# Reading a nanobody interface on a KaiB domain-containing protein

A valine in one strand of the target offers a binder two kinds of grip: a nonpolar side chain to lean against and a backbone open to hydrogen bonding. The target is a KaiB domain-containing protein from Gammaproteobacteria, and the binder is a 123-residue nanobody. All structures and binding outcomes here are computed predictions, not measurements.

Target sequence: MTNKNTTPITISKNLLRLFVLGYTPIAKRAIENLNTVCNRSEISANYAFEVINLYDYPEYAEQEKIIATPLLIIKNKPSPMRLIGDLSNKDKVLEALIIGMLNYD

Starting nanobody: EVQLVESGGRLVRTGGSLRLSCAASGFNFLSLNMGWFRQAPGKEREVVAAIRSSDNSTTHASFVKGRFTISRDNAKNTVYLQMNSLKPEDTAVYYCAATPDSRIRRPDDYLYWGQGTQVTVSS

The two are predicted to dock like this:
């Protein structure tokens, strides 16, 4: 009896949010750097991201206590990880995503 | 580098059907909201349909009136536009567009654009 053929593969996609204030050069660099990390095979099955422009959604600044952009928020325990800036240290971004993935199942 | 490559545009008669395709590369496709736009000569580029990556929800312009359907195939990094009951006023260059932005309604929301594919509907 092959149980793998009757069990659906459920892959939960974690939706990351990258907060920006307009599409400035630093915001575009953050988008490119995040995209590069999210395209890695160890990440791409578990994460996707969207960009929230705070000019369009100013309520997020208060709700997420955003005082600097770009800001990437990654679910984690006991509290979310927050990475500020252009995300140029891709090894740090990758490590944070892996930690969040492992801690949140 | 992000690339969007449209295909499928051609000449068809009024009442005919076409399926447009757009293959995306160079970006995490599951982070891309996709849209189809069109531009007739002398007119502004306008949204035809858009589809979200997060939940596959779709929007269609009111002039579509159920004739066009946007869809995506995440395994192929491809978005489609099925166009039925074509009318001469549908004659335009059709553009594939993509964005990680949460807004998807206007051309300015889209960061990446294809070269366009011509659709011509004869009367």
């Amino acid at each position: 009896m092959t149980n793998k053929n009757t069990t659906p593969i459920t892959i939960s996609k974690n939706l990351l949010r990258l907060f920006v204030l307009g599409y400035t050069p630093i915001a575009k660099r953050a988008i490119e750097n995040l995209n590069t990390v999210c395209n890695r095979s160890e990440i791409s099955a578990n994460y996707a991201f969207e960009v929230i422009n705070l000019y369009d959604y100013p309520e997020y600044a208060e709700q997420e206590k955003i005082i600097a952009t770009p800001l990437l928020i990654i679910k984690n325990k006991p509290s979310p990880m927050r990475l500020i800036g252009d995300l140029s240290n891709k090894d740090k971004v990758l490590e944070a995503l892996i930690i969040g993935m492992l801690n949140y199942d | 580098e992000v690339q969007l490559v449209e295909s499928g545009g051609r000449l068809v008669r009024t009442g005919g059907s076409l399926r447009l395709s757009c293959a995306a590369s160079g970006f995490n496709f599951l982070s891309l909201n996709m849209g189809w736009f069109r531009q007739a000569p002398g007119k502004e580029r306008e949204v035809v349909a858009a589809i979200r990556s997060s939940d596959n929800s779709t929007t269609h312009a009111s002039f579509v009136k159920g004739r066009f359907t946007i869809s995506r195939d995440n395994a192929k990094n491809t978005v489609y536009l099925q166009m039925n009951s074509l009318k001469p006023e549908d004659t335009a260059v059709y553009y594939c567009a993509a964005t990680p932005d949460s807004r998807i309604r206007r051309p300015d929301d889209y960061l990446y654009w294809g070269q366009g594919t011509q659709v011509t509907v004869s009367s």

Residues are numbered sequentially along each chain, not by an antibody scheme. Every substitution is in the binder.

The starting nanobody uses two of its binding loops, CDR1 and CDR3. CDR1 lies against target Ile31, Asn35 and Phe49. In CDR3, Pro100 and Ser102 pair their backbones with the target's valine, Val51, while Arg103 forms a salt bridge with target Asp56.

## Asparagine 28 to phenylalanine

Is this variant worth pursuing for binding?

Prediction: No, it is expected to bind worse than the start. In CDR1, Asn28 hydrogen-bonds to the backbone of target Cys38, while its own backbone bonds to target Asn35 and Asn39. Phenylalanine rests against target Ser44 and keeps only the Asn35 bond as the binder shifts. The ring probably cannot make up for the lost polar contacts.

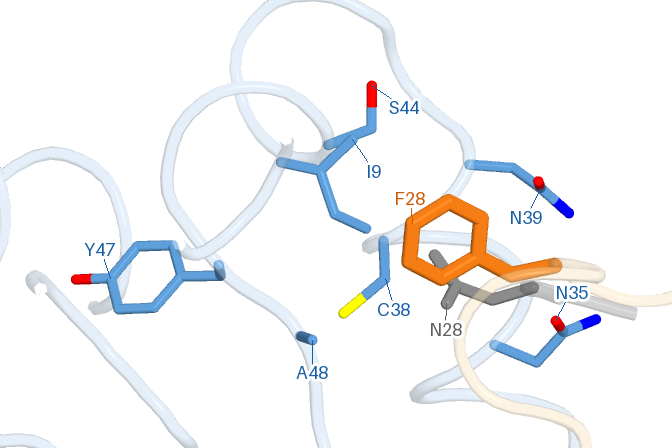
Asparagine 28 to phenylalanine, with the old side chain gray, the new one orange, and target residues including Asn35, Cys38 and Ser44 blue. In every panel, a dashed line is a polar contact in that particular model; the text goes by what most predictions agree on, which may be fewer bonds.

## Asparagine 28 to aspartate

Does this substitution leave binding intact?

Prediction: No, it severely impairs modelled binding relative to the start. No reliable bound structure emerges. Aspartate has nearly the shape of asparagine but is charged and lacks the amide hydrogen-bond donor, which may cost the bond to target Cys38.

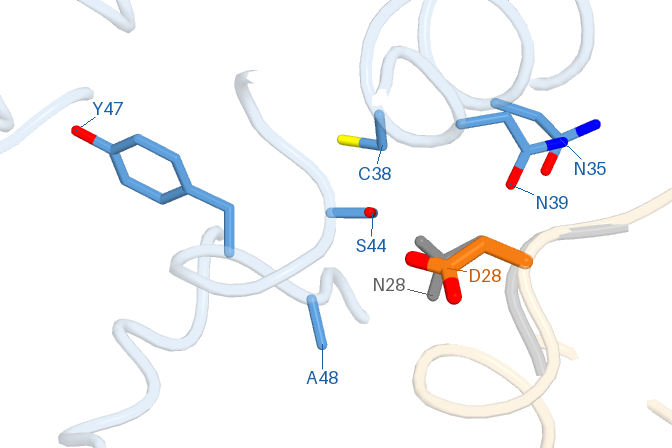
Asparagine 28 to aspartate, laid onto the earlier pose beside target Asn35, Cys38 and Asn39.

## Leucine 111 to asparagine

Is this variant a stronger binder?

Prediction: No, it is predicted to be far weaker than the start. Leu111 in CDR3 only grazes target Tyr23, yet with asparagine the binder cannot be placed with confidence. So light a contact does not explain so large a loss.

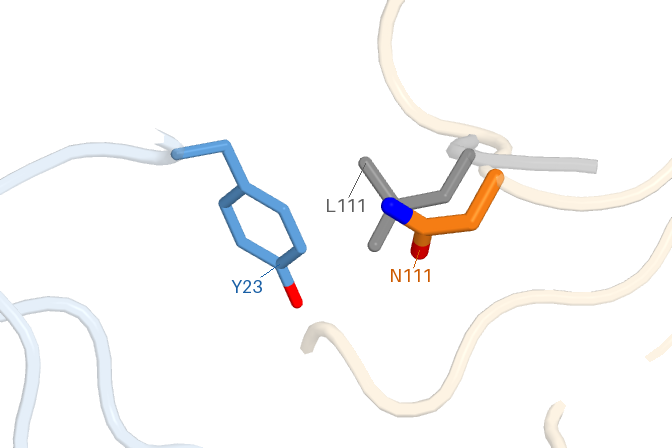
Leucine 111 to asparagine, near target Tyr23.

## Leucine 30 to glutamate and leucine 111 to tryptophan

Should this design be considered a downgrade from the start?

Prediction: Yes, a large downgrade. Binder Leu30 originally lies against target Lys13, and Leu111 brushes target Tyr23. Glutamate could in principle pair with the lysine, but no dependable complex appears, and the effects of the two substitutions cannot be separated.

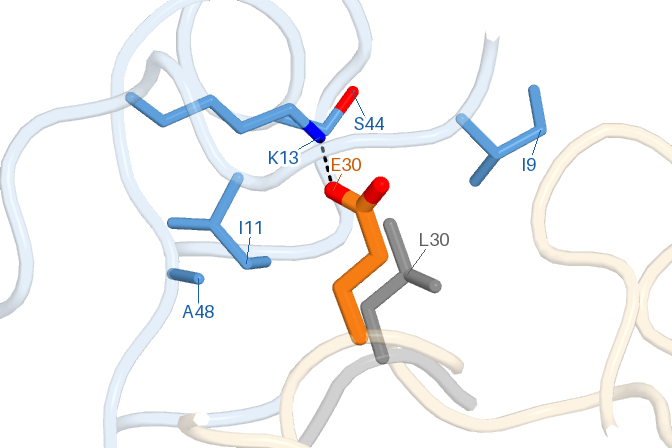
Leucine 30 to glutamate, with target Ile9, Ile11 and Lys13.

## Proline 100 to leucine

Is this variant worth pursuing for binding?

Prediction: No, its computed binding is far worse than that of the start. Binder Pro100 sits against target Val51 and pairs with its backbone, whereas the leucine variant has no trustworthy placement. Proline's ring restricts the backbone and may hold CDR3 in shape for that pairing.

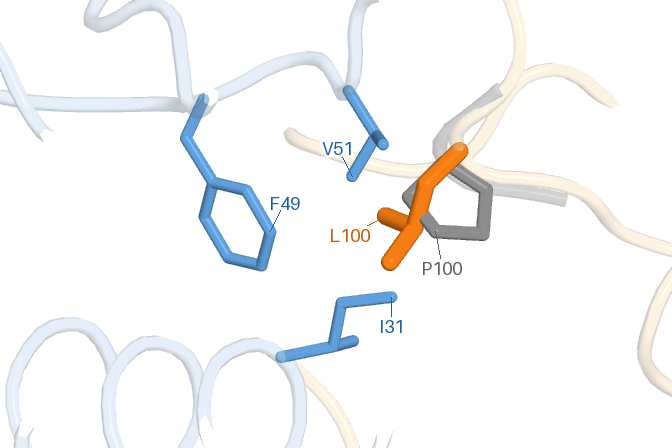
Proline 100 to leucine, laid onto the earlier pose by target Ile31, Phe49 and Val51.

## Proline 100 to aspartate and leucine 111 to tyrosine

Do these substitutions leave binding intact?

Prediction: No, predicted binding falls far below the starting level. The original residues touch target Val51 and Tyr23 respectively, and the variant's position on the target is uncertain. A charge beside nonpolar Val51 is plausibly costly, though either substitution could be responsible.

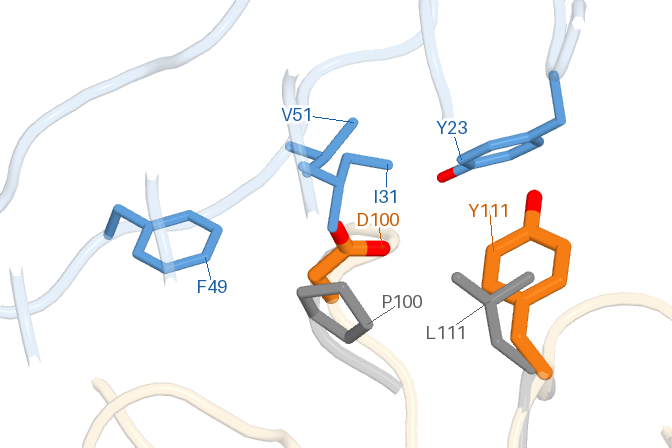
Proline 100 to aspartate and leucine 111 to tyrosine, laid onto the earlier pose near target Tyr23, Phe49 and Val51.

## Serine 31 to glutamine

Is this variant a stronger binder?

Prediction: No, it is expected to be much weaker, so the start remains the best design so far. Ser31 in CDR1 touches target Phe49 and hydrogen-bonds to its backbone. Glutamine yields no convincing complex, perhaps because its polar group reaches too far to make the same bond.

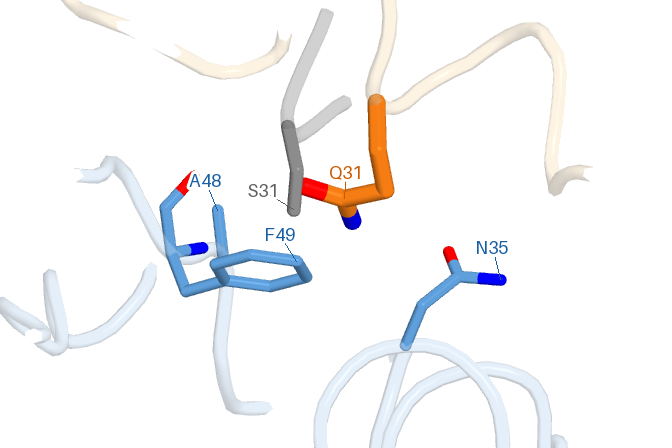
Serine 31 to glutamine, with target Asn35, Ala48 and Phe49.

## Serine 31 to phenylalanine and arginine 103 to tyrosine

Should this design be considered a downgrade from the start?

Prediction: No, an upgrade, and both substitutions carry forward in the best design so far. Binder Phe31 gives up serine's hydrogen bond and nestles against target Cys38, Ser44 and Phe49, a partly nonpolar patch that plausibly suits a ring. Binder Tyr103 keeps arginine's contact with target Tyr57 but loses the salt bridge to target Asp56.

The binder also shifts. Its Arg106 takes over the salt bridge, Pro100 reaches target Phe49, and the Ser102 side chain bonds to the backbone of target Val51. Meanwhile binder Phe27 leaves Phe49, and Asn28 loses its bonds to target Cys38 and Asn39. Neither substitution can be credited alone.

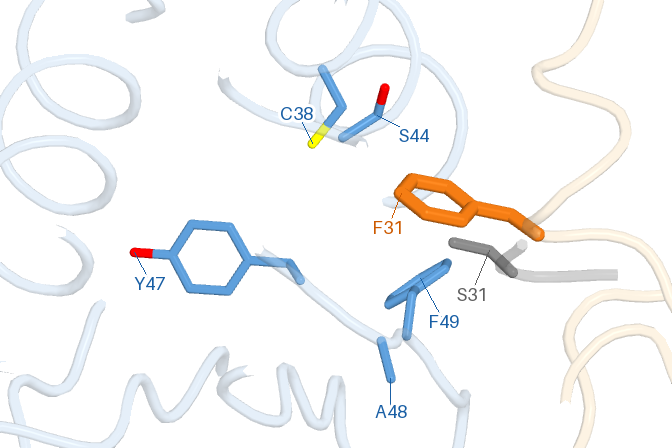
Serine 31 to phenylalanine, with target Cys38, Ser44 and Phe49.

## Arginine 106 to aspartate

Is this variant worth pursuing for binding?

Prediction: No, it is modelled to bind worse than the best design so far. Arg106 in CDR3 pairs with the negative charge of target Asp56, while aspartate finds no lasting partner. Binder Asn28 gains hydrogen bonds to target Cys38 and Ser44, but these apparently do not repay the missing salt bridge.

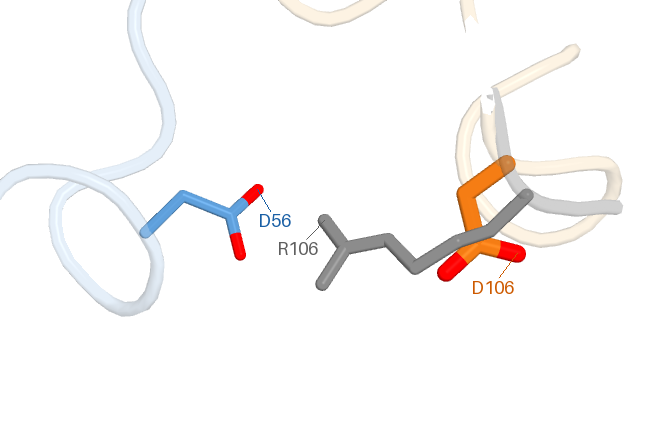
Arginine 106 to aspartate, beside target Asp56.

## Proline 100 to valine

Does this substitution leave binding intact?

Prediction: No, it impairs predicted binding. Like proline, valine touches target Ile31 and Val51, but it loses target Phe49 and the backbone pairing with Val51. Binder Ser102 also loses its side-chain bond to Val51. The looser hold on the strand seems to outweigh a new bond from binder Asn28 to target Asn39.

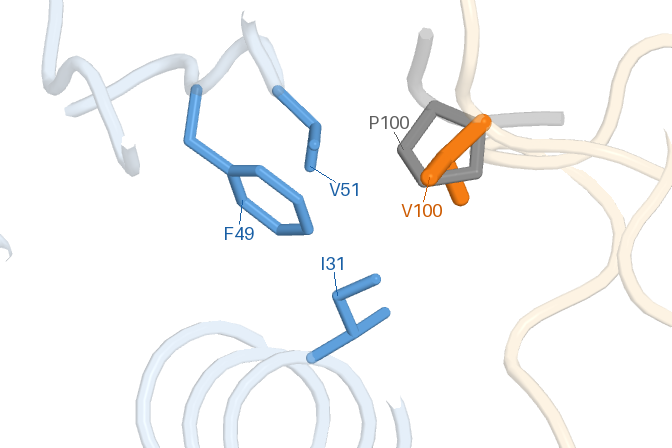
Proline 100 to valine, with target Ile31, Phe49 and Val51.

## Tyrosine 103 to glutamate

Is this variant a stronger binder?

Prediction: Yes, it is predicted to be stronger and becomes the best design so far. Where tyrosine simply leans on target Tyr57, Glu103 hydrogen-bonds to it and lies against both Tyr57 and target Asp56. In CDR1, Gly26 gains a backbone bond to target Asn35, and Asn28 bonds to target Ser44. A carboxylate is a good acceptor for a tyrosine hydroxyl, and the new bonds may offset any repulsion from Asp56.

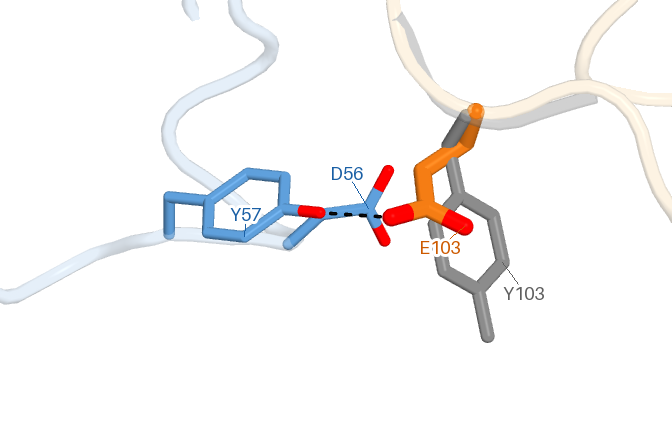
Tyrosine 103 to glutamate, with target Asp56 and Tyr57.

## Leucine 111 to threonine

Should this variant be considered a downgrade from the best design so far?

Prediction: Yes, a steep one. Binder Leu111 now rests on target Tyr23, and threonine leaves the binding arrangement unresolved. Together with the asparagine result, this suggests that small polar side chains cannot replace leucine's nonpolar bulk, whether it serves the interface or supports the loop.

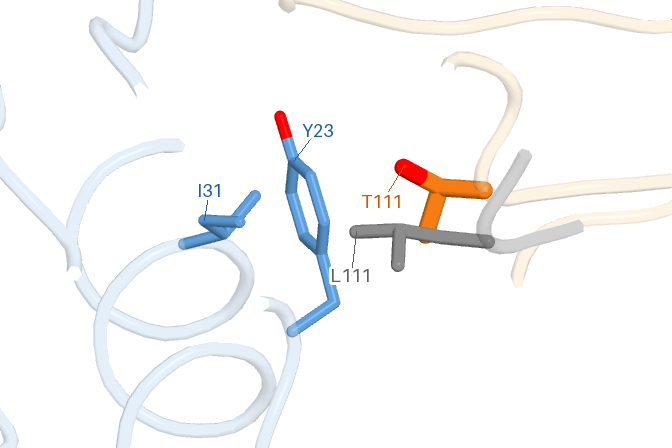
Leucine 111 to threonine, with target Tyr23 and Ile31.

## Phenylalanine 27 to leucine

Is this variant worth pursuing for binding?

Prediction: No, it is expected to bind far worse. Phe27 in CDR1 spans Ile31 and Asn35 on a target helix, while leucine reaches only Asn35. Binder Gly26 loses its bond to Asn35, although Pro100 picks up target Ile31. The broad ring probably helps seat CDR1 along the helix.

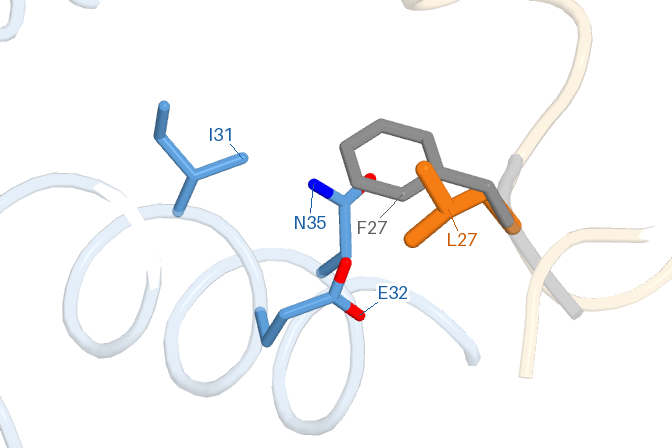
Phenylalanine 27 to leucine, with target Ile31, Glu32 and Asn35.

## Proline 100 to leucine, alongside Phe31 and Glu103

Does this substitution leave binding intact in the best design so far?

Prediction: No, it greatly impairs computed binding. Leucine keeps the packing and backbone bond with target Val51 but trades target Phe49 for Ile31. Binder Gly26 loses its bond to target Asn35, and Glu103 no longer rests on target Asp56 and Tyr57, suggesting that the change disturbs both loops.

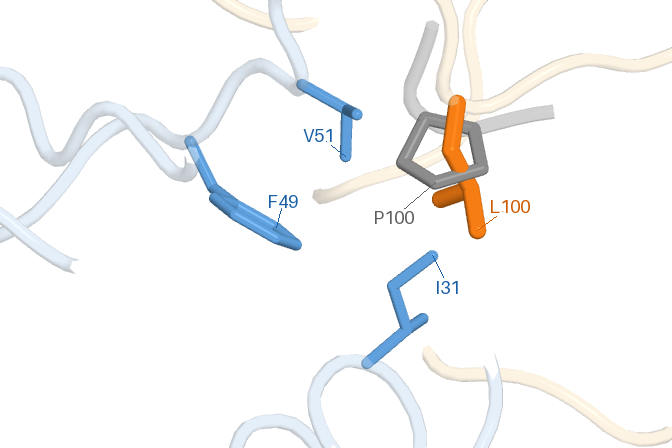
Proline 100 to leucine, with target Ile31, Phe49 and Val51.

## Proline 100 to isoleucine

Is this variant a stronger binder?

Prediction: No, it is modelled as far weaker. Isoleucine retains proline's contacts and adds target Tyr23 and Ile31. However, binder Gly26 loses its bond to target Asn35, and Ser102 and Glu103 lose their packing against target Glu50 and Asp56 respectively. Extra local contact appears to come at the expense of the overall fit.

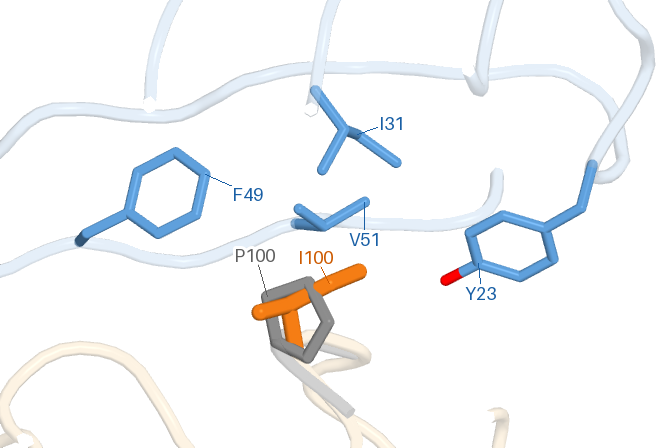
Proline 100 to isoleucine, with target Tyr23, Ile31, Phe49 and Val51.

## Serine 102 to valine

Should this variant be considered a downgrade from the best design so far?

Prediction: No, an upgrade, and Val102 carries forward with Phe31 and Glu103. Valine preserves serine's contact with target Glu50 and its backbone pairing with target Val51, and also reaches target Ile52 and Tyr57. Its branched, nonpolar side chain favors an extended backbone, so it likely adds packing without straining the pairing.

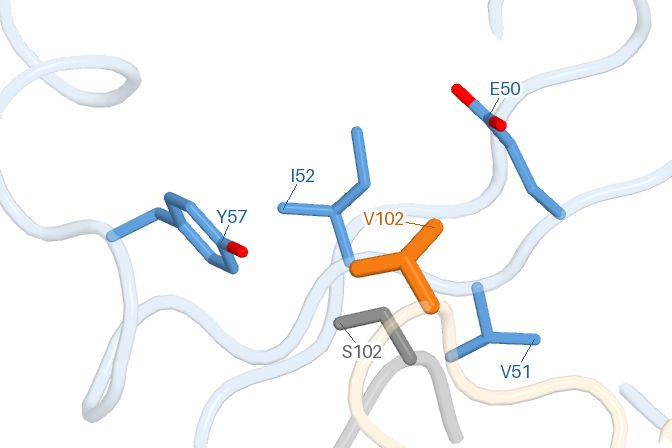
Serine 102 to valine, with target Glu50, Val51, Ile52 and Tyr57.

## Aspartate 101 to phenylalanine

Is this variant worth pursuing for binding?

Prediction: No, it is predicted to bind worse than the Val102 design. Asp101 in CDR3 touches and hydrogen-bonds to target Tyr23, despite lying near the like charge of target Asp56. Phenylalanine removes that charge and contacts target Val20, Tyr23, Val51 and Asn53. But the hydrogen bond disappears, as does the packing of binder Glu103 against target Tyr57, and these losses may matter more.

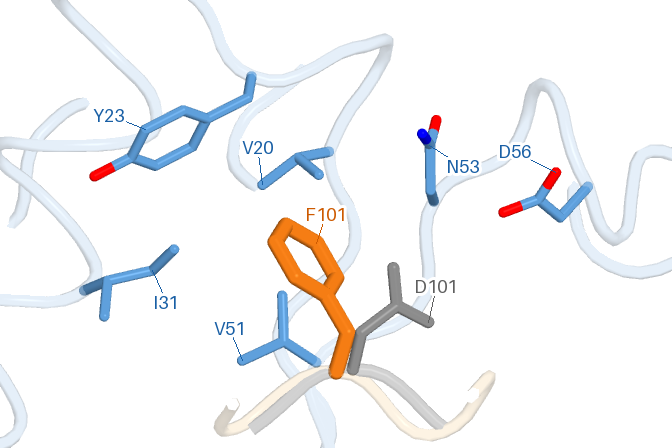
Aspartate 101 to phenylalanine, with target Val20, Tyr23, Val51, Asn53 and Asp56.

## Phenylalanine 27 to tyrosine

Does this substitution leave binding intact?

Prediction: Yes, modelled binding is essentially untouched, and the best design so far keeps Phe27. Tyrosine maintains the contacts with target Ile31 and Asn35, adds target Glu32, and hydrogen-bonds to the Ile31 backbone. The shared aromatic ring seems to be what counts, with the hydroxyl bringing no clear gain.

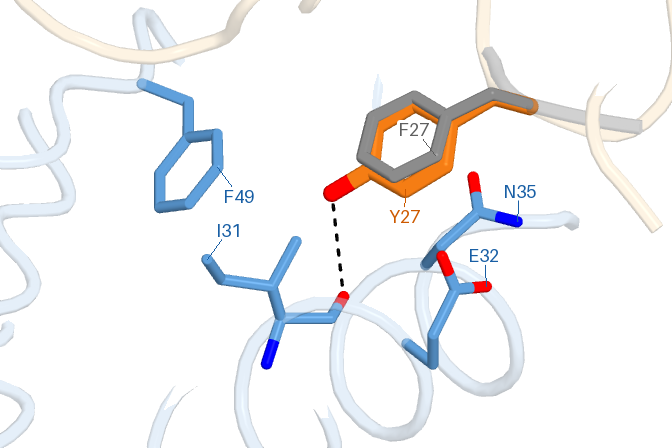
Phenylalanine 27 to tyrosine, with target Ile31, Glu32 and Asn35.

## Serine 57 to glycine and proline 100 to glycine

Is this variant a stronger binder?

Prediction: No, it is expected to be far weaker. Binder Ser57, in CDR2, has no consistent contact with the target, whereas Pro100 meets target Phe49 and Val51. With both glycines, no credible bound arrangement emerges. Added flexibility in CDR3 is a plausible cause, but neither substitution is tested alone.

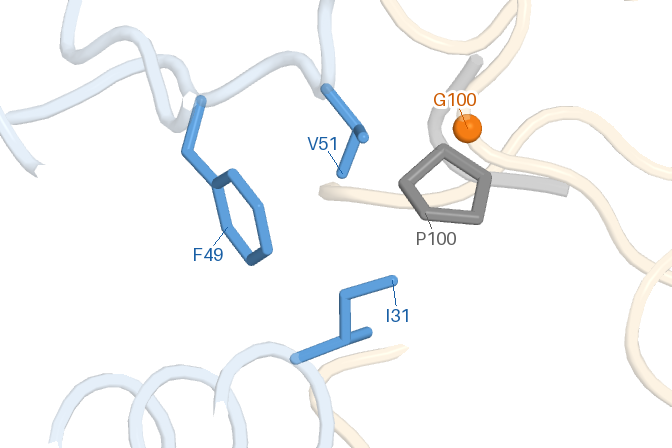
Proline 100 to glycine, with target Ile31, Phe49 and Val51.

## What this target wants from a binder

The best design overall combines serine 31 to phenylalanine, serine 102 to valine and arginine 103 to glutamate. Its predicted binding is far better than that of the start, and its interface is modelled with confidence.

Final nanobody: EVQLVESGGRLVRTGGSLRLSCAASGFNFLFLNMGWFRQAPGKEREVVAAIRSSDNSTTHASFVKGRFTISRDNAKNTVYLQMNSLKPEDTAVYYCAATPDVEIRRPDDYLYWGQGTQVTVSS

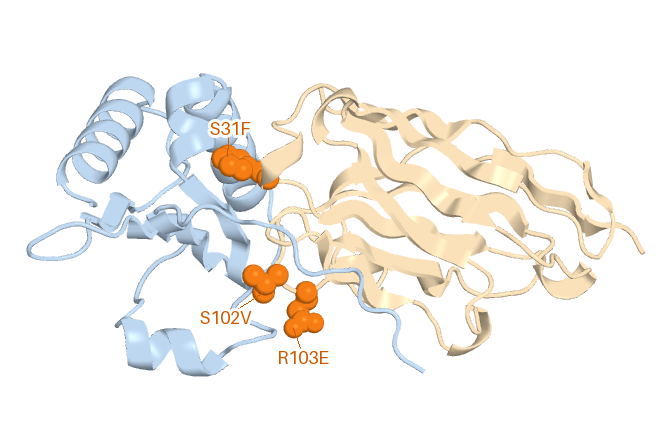
The final complex, with the target pale blue, the binder pale orange and the side chains that differ from the start as orange spheres.

In CDR1, the predictions favor an aromatic ring at position 27, across target Ile31 and Asn35, and asparagine at 28 for hydrogen bonding. Phenylalanine at 31 fits against target Cys38, Ser44 and Phe49, although its contribution is never isolated.

In CDR3, they favor proline at 100 and valine at 102, both paired with the backbone of target Val51. Around these sit polar partners: binder Asp101 for target Tyr23, Glu103 for target Tyr57, and positively charged Arg106 for target Asp56. Nonpolar leucine is favored at 111.

The predictions argue against replacing binder Pro100, even with a residue that touches more of the target. They also disfavor leucine at 27, phenylalanine or aspartate at 28, glutamine at 31, phenylalanine at 101, a reversed charge at 106 and small polar side chains at 111.